Biochemist: The target is a bacterial response regulator, or possibly one domain of it: MLIVDDNADAAEMMAMLLSSYGHQVQTAGDAESTLRIANEFVPDVILLDIGLLGTDGHTVARILRRDPRFLGTILIALTGYGSARDRERSLESGFDHHVVKPAQIDQLLALIGTPDE

The starting design is a 70-residue minibinder: SREERLAKLERNAELLRRQVNKFKDLIRRGAPIEEIERQAREVIYAANLYKQFIEFVYPAIAEEELERNQ

The predicted pose of the binder on its target:
Amino acid sequence: MLIVDDNADAAEMMAMLLSSYGHQVQTAGDAESTLRIANEFVPDVILLDIGLLGTDGHTVARILRRDPRFLGTILIALTGYGSARDRERSLESGFDHHVVKPAQIDQLLALIGTPDE
Amino acid sequence: SREERLAKLERNAELLRRQVNKFKDLIRRGAPIEEIERQAREVIYAANLYKQFIEFVYPAIAEEELERNQ
């Protein structure tokens, strides 16, 4: 799975938490590295913190959804904004889920599913 | 291993401290209130990740201790 957050420290903390549950986790800090890493490994899940990206996280989601390789990829938006308008924008951009920070790890794991055995 | 988990815990504490330091720097410089508020949310987010890491790591350690005693 891939975690996208321009706050590299927070991305590393989330990666350590998720890897403790058995996920293989990579991080990206911007749109270019997100697309590059996604092309290399075609992640099954991408968790995007859309509030702080230098490029709008919604733009990244739209790009990924136009590429058929990622049709099966679960896109999760992490945001500090939980309004109905923010949720609608996330769905319009192609996110499967919209999660308001701070997300509980058990909530995220339910959306991600169990890692392959 | 226990040592790998302790190293991860130490790294998590360091990363949280870096977020606190950024917050302090913004306050000292008199940054716009919007920047201060945004960084406050980053500190809270990092603190919550740290809390969840502790909650996860402690049960795993206890589970290993139970297995060793069987």
């Amino acid at each position: 799975m891939l975690i996208v957050d321009d706050n590299a420290d927070a991305a590393e903390m989330m990666a350590m938490l998720l890897s403790s549950y058995g996920h293989q986790v990579q991080t990206a800090g911007d749109a270019e590295s997100t697309l590059r890493i996604a092309n290399e490994f075609v992640p099954d899940v991408i968790l995007l913190d859309i509030g702080l990206l230098g490029t709008d996280g919604h733009t990244v989601a739209r790009i990924l959804r136009r590429d058929p390789r990622f049709l099966g990829t679960i896109l999760i938006a992490l945001t500090g904004y939980g309004s109905a308008r923010d949720r609608e924008r996330s769905l319009e951009s192609g996110f499967d889920h919209h999660v308001v920070k701070p997300a509980q790890i058990d909530q995220l794991l339910a959306l991600i599913g169990t890692p392959d055995e | 291993s226990r040592e790998e988990r302790l190293a991860k815990l130490e790294r998590n504490a360091e990363l949280l401290r870096r977020q606190v330091n950024k917050f302090k720097d913004l306050i000292r410089r008199g940054a716009p209130i919007e920047e201060i508020e945004r960084q406050a949310r980053e500190v809270i987010y990092a603190a919550n990740l740290y809390k969840q890491f502790i909650e996860f790591v402690y049960p795993a350690i206890a589970e290993e201790e139970l297995e060793r005693n069987q």

How does it sit?

Structural biologist: Every structure and outcome here is a computed prediction, untested by experiment. Two binder helices lie across the target's Met13. The first faces the target's Asp9, Glu12 and Met16. The second runs from the target's Asn7 and Lys101, past Met14 and Leu17, to Ser20 and Tyr21, while binder Gln52 hydrogen-bonds to the backbone of target Ala103 and Ile105.

Biochemist: What does the first trial, A46G, do?

Structural biologist: Predicted binding is reduced. Binder Ala46, in the second helix, rests against target Met13, which glycine hardly reaches. Binder Gln19 also loses its hydrogen bond to target Asp9, and Arg11 its packing against target Glu12. The methyl probably both fills space and steadies the helix. The starting design remains the incumbent, our best so far.

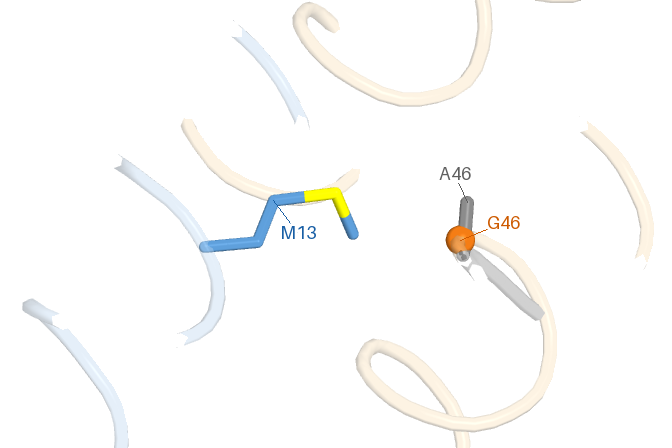
A46G beside target Met13, with the old side chain gray, the new one orange and target residues blue. In every panel, a dashed line is a polar contact in that particular model; some don't hold up in repeat predictions, and the text doesn't count them.

Biochemist: And Q19E together with A46Q?

Structural biologist: The pair is much less likely to bind, by the model, which finds no reliable placement. In the incumbent, Gln19 on the first helix hydrogen-bonds to target Asn7 and Asp9. Glutamate would put negative charge beside that aspartate, and glutamine at 46 may crowd target Met13. Either swap could be responsible.

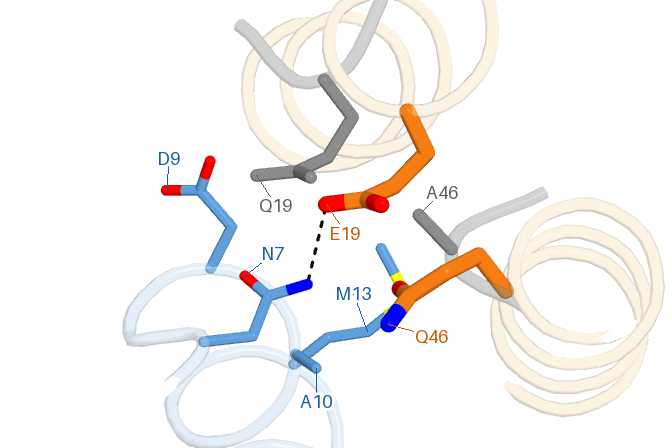
Q19E and A46Q with target Asn7, Asp9, Ala10 and Met13.

Biochemist: What about R41Y with F56Y?

Structural biologist: Predicted binding is essentially unchanged, so the incumbent stays. Both sit on the binder's second helix. Arg41 grazes target Tyr81, and its replacement finds no lasting partner. Tyr56 keeps the phenylalanine's packing against target Ser20 and Tyr21 and adds a hydrogen bond to the Ser20 backbone. That may gain little, since water can satisfy the same groups.

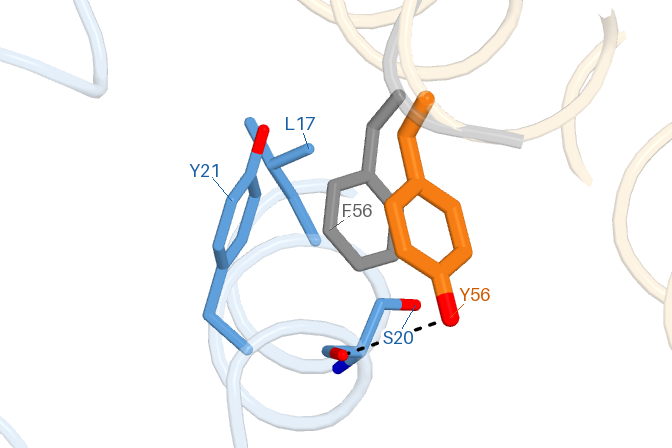
F56Y with target Leu17, Ser20 and Tyr21.

Biochemist: How do L16M and R38Y fare?

Structural biologist: Predicted affinity holds about level, and neither is kept. At binder position 16, leucine and methionine alike only brush target Met13. Binder Arg38 has no consistent contact, while tyrosine there skims target Asp6, Gly51 and Leu52. Such glancing contacts probably bury too little surface to matter.

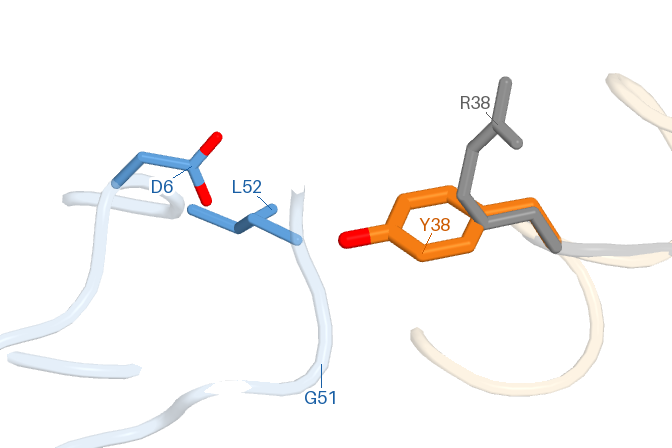
R38Y with target Asp6, Gly51 and Leu52.

Biochemist: What happens with L15V?

Structural biologist: It is expected to hurt badly. Leu15, on the binder's first helix, nestles among target Asp9, Glu12 and Met13, and with valine the model cannot settle on a bound arrangement. Valine is shorter and branches next to the backbone, so I infer a loss of both reach and helix stability.

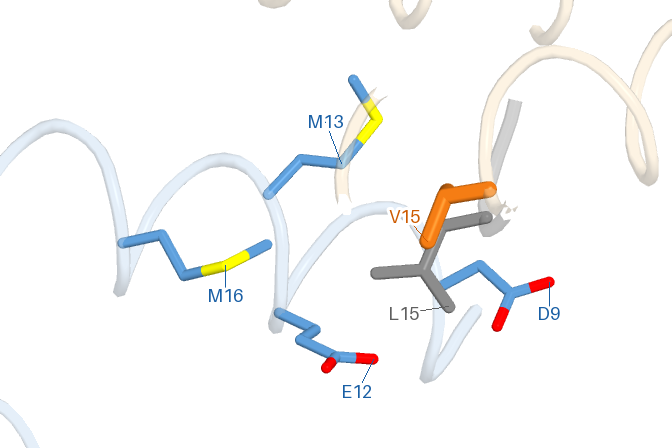
L15V with target Asp9, Glu12, Met13 and Met16.

Biochemist: And R18L, a turn further along?

Structural biologist: Predicted affinity decreases. Binder Arg18 lies against target Asp9 and forms a salt bridge with it, whereas leucine has no charge and scarcely makes contact. Binder Lys22 picks up a salt bridge to Asp9, but apparently that does not compensate. The incumbent keeps its arginine.

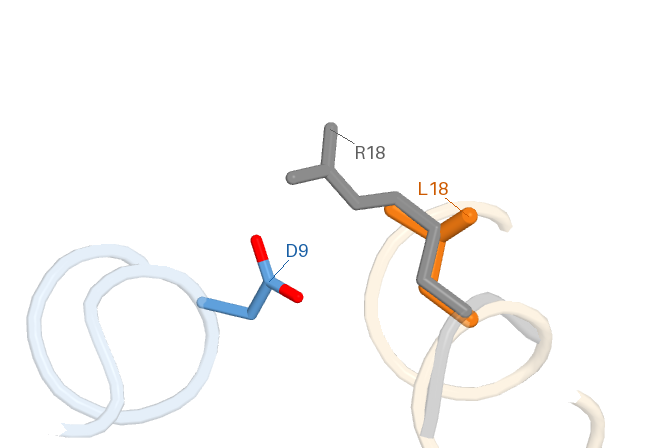
R18L beside target Asp9.

Biochemist: What comes of A7R plus N48S?

Structural biologist: Predicted binding is improved, and this becomes the incumbent. Binder position 7, in the first helix, has no persistent target contact as alanine or arginine. Ser48, in the second, sits against target Pro102 as asparagine did. Binder Arg11 and Gln52 actually lose packing against target Glu12 and Gln104, respectively. The contacts don't explain the gain, and neither swap can be credited alone.

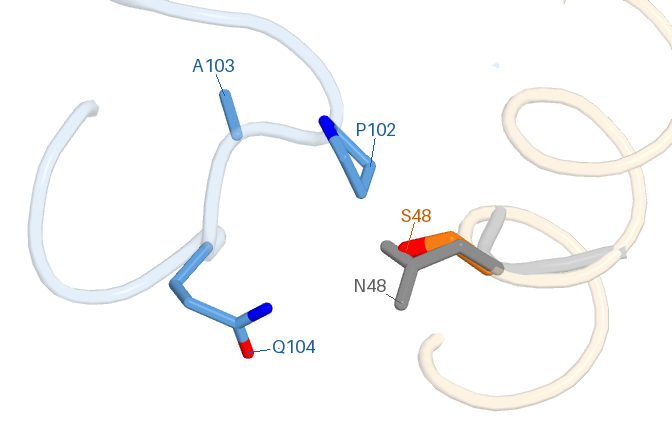
N48S with target Pro102, Ala103 and Gln104.

Biochemist: On that background, what does F56V do?

Structural biologist: The model finds it about as likely to bind, so phenylalanine stays. Binder Phe56 covers target Ser20 and Tyr21, while the smaller valine retains only Tyr21. This end of the interface seems not to need an aromatic ring.

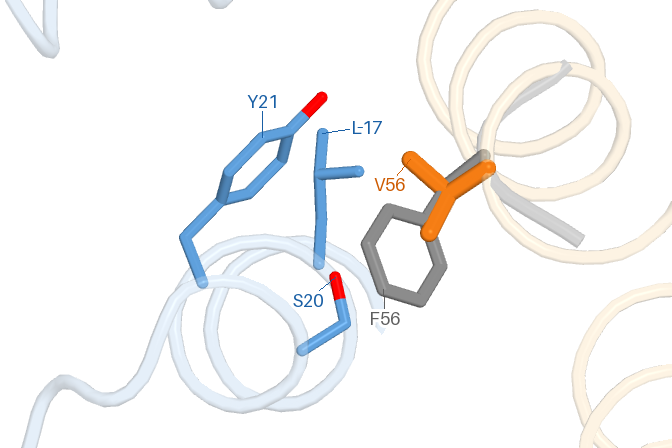
F56V with target Leu17, Ser20 and Tyr21.

Biochemist: And P59R?

Structural biologist: It is predicted to stabilize the complex, and joins A7R and N48S in the incumbent. Neither proline nor arginine at this site in the binder's second helix holds a target contact, so the explanation is probably indirect. Proline lacks a backbone amide hydrogen, and replacing it may regularize the helix. Added positive charge might also suit this acidic target.

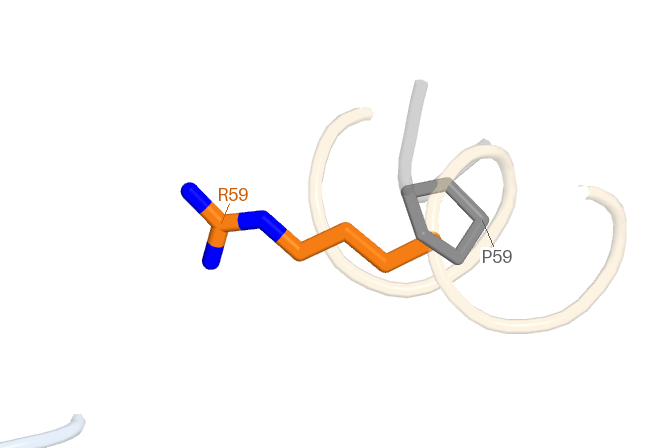
P59R, with no target residue near enough to be drawn.

Biochemist: What is the effect of K8G?

Structural biologist: There is no clear change in predicted binding, and it isn't adopted. Lys8, early in the binder's first helix, leans on target Met16, and glycine all but gives up that contact. It appears to be a dispensable one.

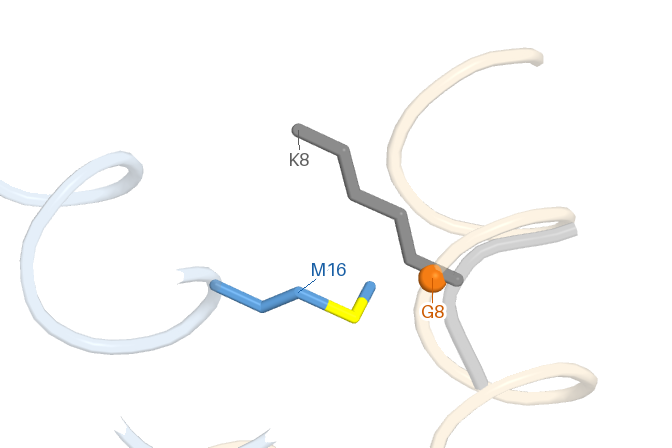
K8G beside target Met16.

Biochemist: How about Y45H?

Structural biologist: Predicted affinity stays much the same, as does the incumbent. Tyr45, on the binder's second helix, spans target Ala10, Met14, Lys101 and Pro102. The smaller histidine ring keeps Lys101 and Pro102, so the tyrosine's extra reach seems to contribute little.

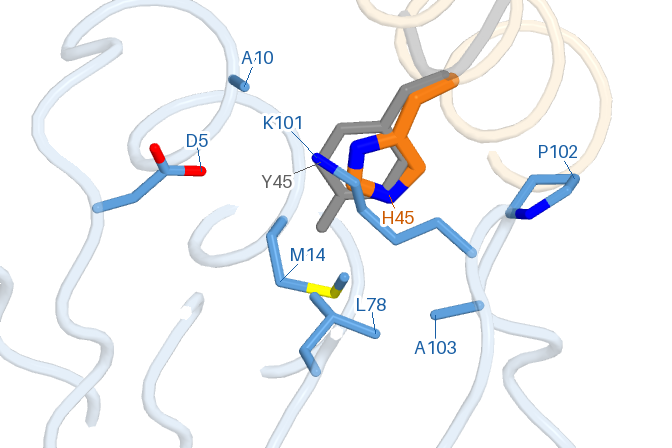
Y45H with target Asp5, Ala10, Met14, Leu78, Lys101, Pro102 and Ala103.

Biochemist: And Y45N combined with Y50F?

Structural biologist: The pair is expected neither to help nor to hurt, and is not carried forward. Binder Asn45 makes only faint contact with target Ala10, Lys101, Pro102 and Ala103. Binder position 50 just grazes target Met13, with or without its hydroxyl. Position 45 looks tolerant despite tyrosine's broad packing, though the second swap could mask a cost.

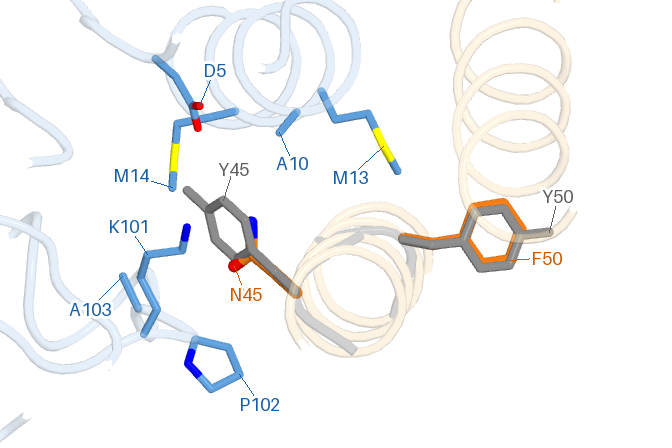
Y45N and Y50F with target Asp5, Ala10, Met13, Met14, Lys101, Pro102 and Ala103.

Biochemist: What do N12D and R18E do together?

Structural biologist: They are predicted to destabilize the complex severely, leaving no trustworthy binding mode. In the incumbent, binder Asn12 rests on target Met13 and Arg18 pairs with target Asp9. The swaps bring negative charges toward a helix already carrying Asp9 and Glu12. Repulsion is plausible, and fits the earlier setback on removing Arg18, but I can't apportion the damage.

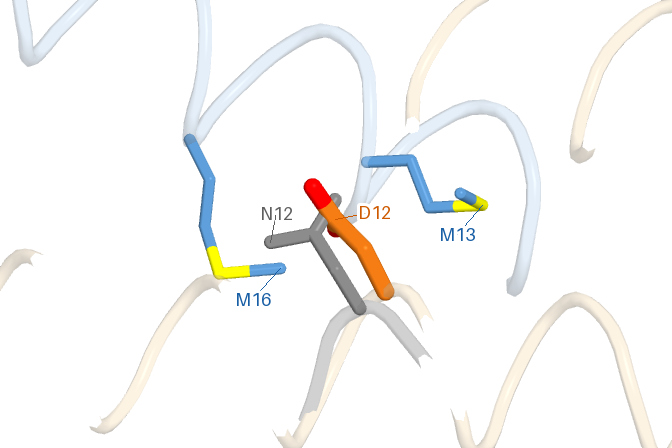
N12D, with the variant laid onto the earlier design's pose, beside target Met13 and Met16.

Biochemist: What does L15V do in the present incumbent?

Structural biologist: Predicted affinity again decreases sharply. This time there is a pose to inspect: valine still meets target Asp9 and Met13 but no longer Glu12. Binder Gln19 loses its hydrogen bond to target Asn7, while binder Lys8 gains one to target Ser19. That suggests the first helix sits differently without leucine's reach.

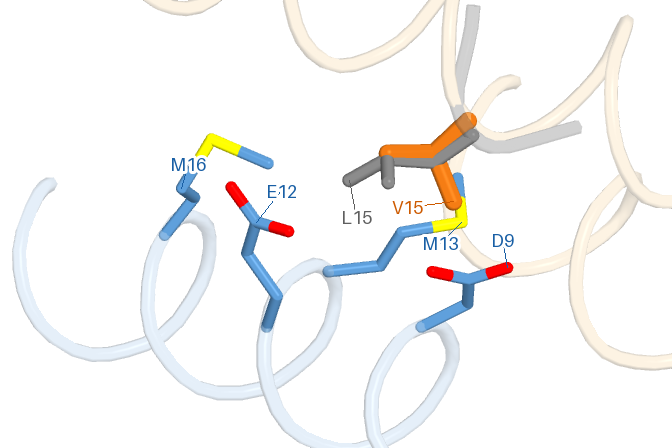
L15V in this background, with target Asp9, Glu12, Met13 and Met16.

Biochemist: And R11F with R38G?

Structural biologist: This variant is less likely to bind, by the model, and is dropped. Phenylalanine at binder position 11 still lies against target Glu12 and Met16 but cannot form arginine's salt bridge to Glu12. Gly38 gives up a light touch on target Leu52, and binder Arg18 loses packing against target Asp9. The missing charge pair is a plausible cause, though glycine could also loosen the second helix.

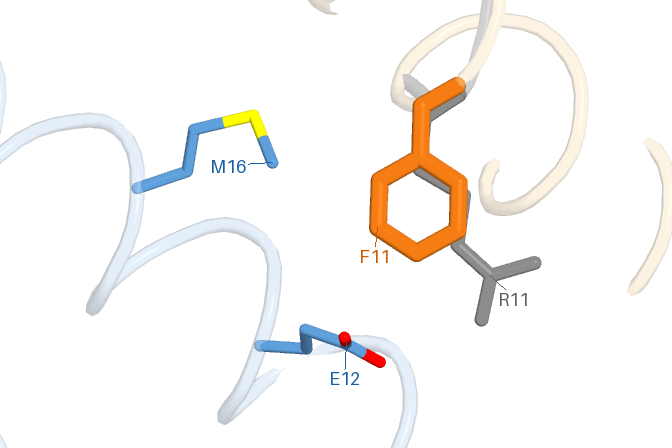
R11F with target Glu12 and Met16.

Biochemist: What about A46L?

Structural biologist: Predicted binding is reduced, so alanine stays. Leucine reaches target Ala10 as well as Met13, yet binder Arg18 no longer lies snugly against target Asp9. Taken with the glycine result, I infer a tight space where a methyl fits and extra bulk disturbs neighboring contacts.

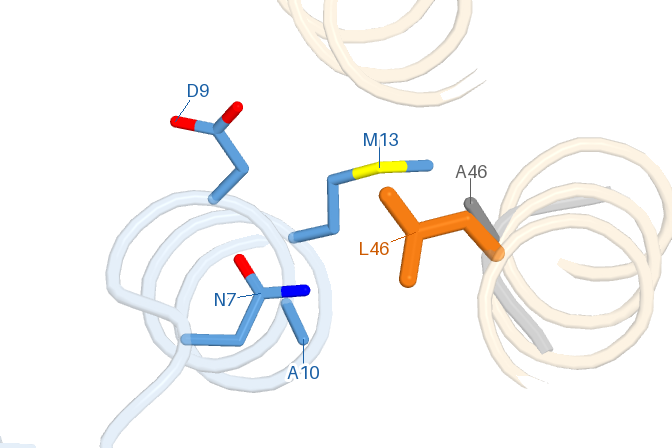
A46L with target Asn7, Asp9, Ala10 and Met13.

Biochemist: And N12W?

Structural biologist: It is expected to hurt considerably. Binder Asn12 touches target Met13, while tryptophan spreads over Met13, Met16 and Leu17. Meanwhile, binder Lys8, Arg18 and Gln52 lose their packing against target Met16, Asp9 and Leu17, respectively. The large ring probably wedges into the interface and displaces contacts on both binder helices.

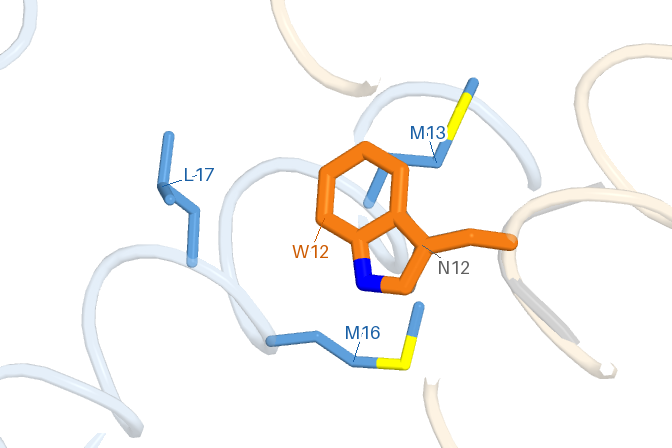
N12W with target Met13, Met16 and Leu17.

Biochemist: Which design comes out best overall?

Structural biologist: The incumbent carrying A7R, N48S and P59R: SREERLRKLERNAELLRRQVNKFKDLIRRGAPIEEIERQAREVIYAASLYKQFIEFVYRAIAEEELERNQ

It is far more likely to bind than the starting design, by the model, and its interface is confidently predicted. Of the changed residues, only Ser48 lies against the target.

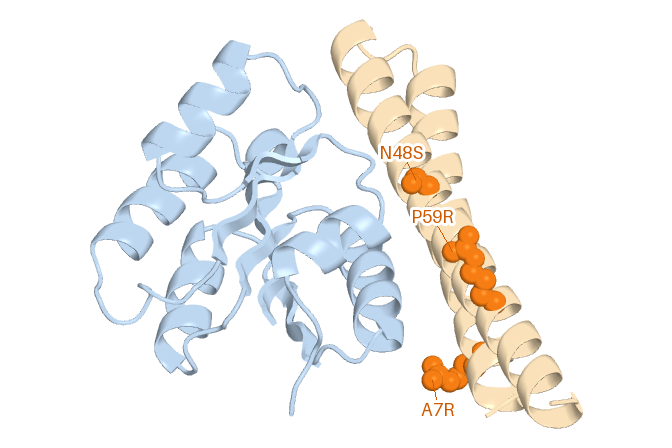
The whole final complex, with the target pale blue, the binder pale orange and side chains that differ from the start as orange spheres.

Biochemist: So what does this target want from a binder?

Structural biologist: The predictions favor a close fit around the target's Met13, with leucine at binder position 15, alanine at 46 and a modest, neutral residue such as asparagine at 12. They favor arginine at 18 opposite target Asp9, and probably arginine at 11 opposite Glu12 and a neutral hydrogen-bond donor at 19.

Binder Leu49 and Phe53 cover target methionines and Leu17, Glu42 pairs with target Lys101, and Gln52 bonds to the target backbone, though no swap tests them. Binder positions 8, 45 and 56 look forgiving, and arginine is favored over proline at 59. The changes to avoid, on these predictions, are valine at 15, glycine at 46, bulk at 12 or 46, and probably new negative charge facing the target's Asp9 and Glu12.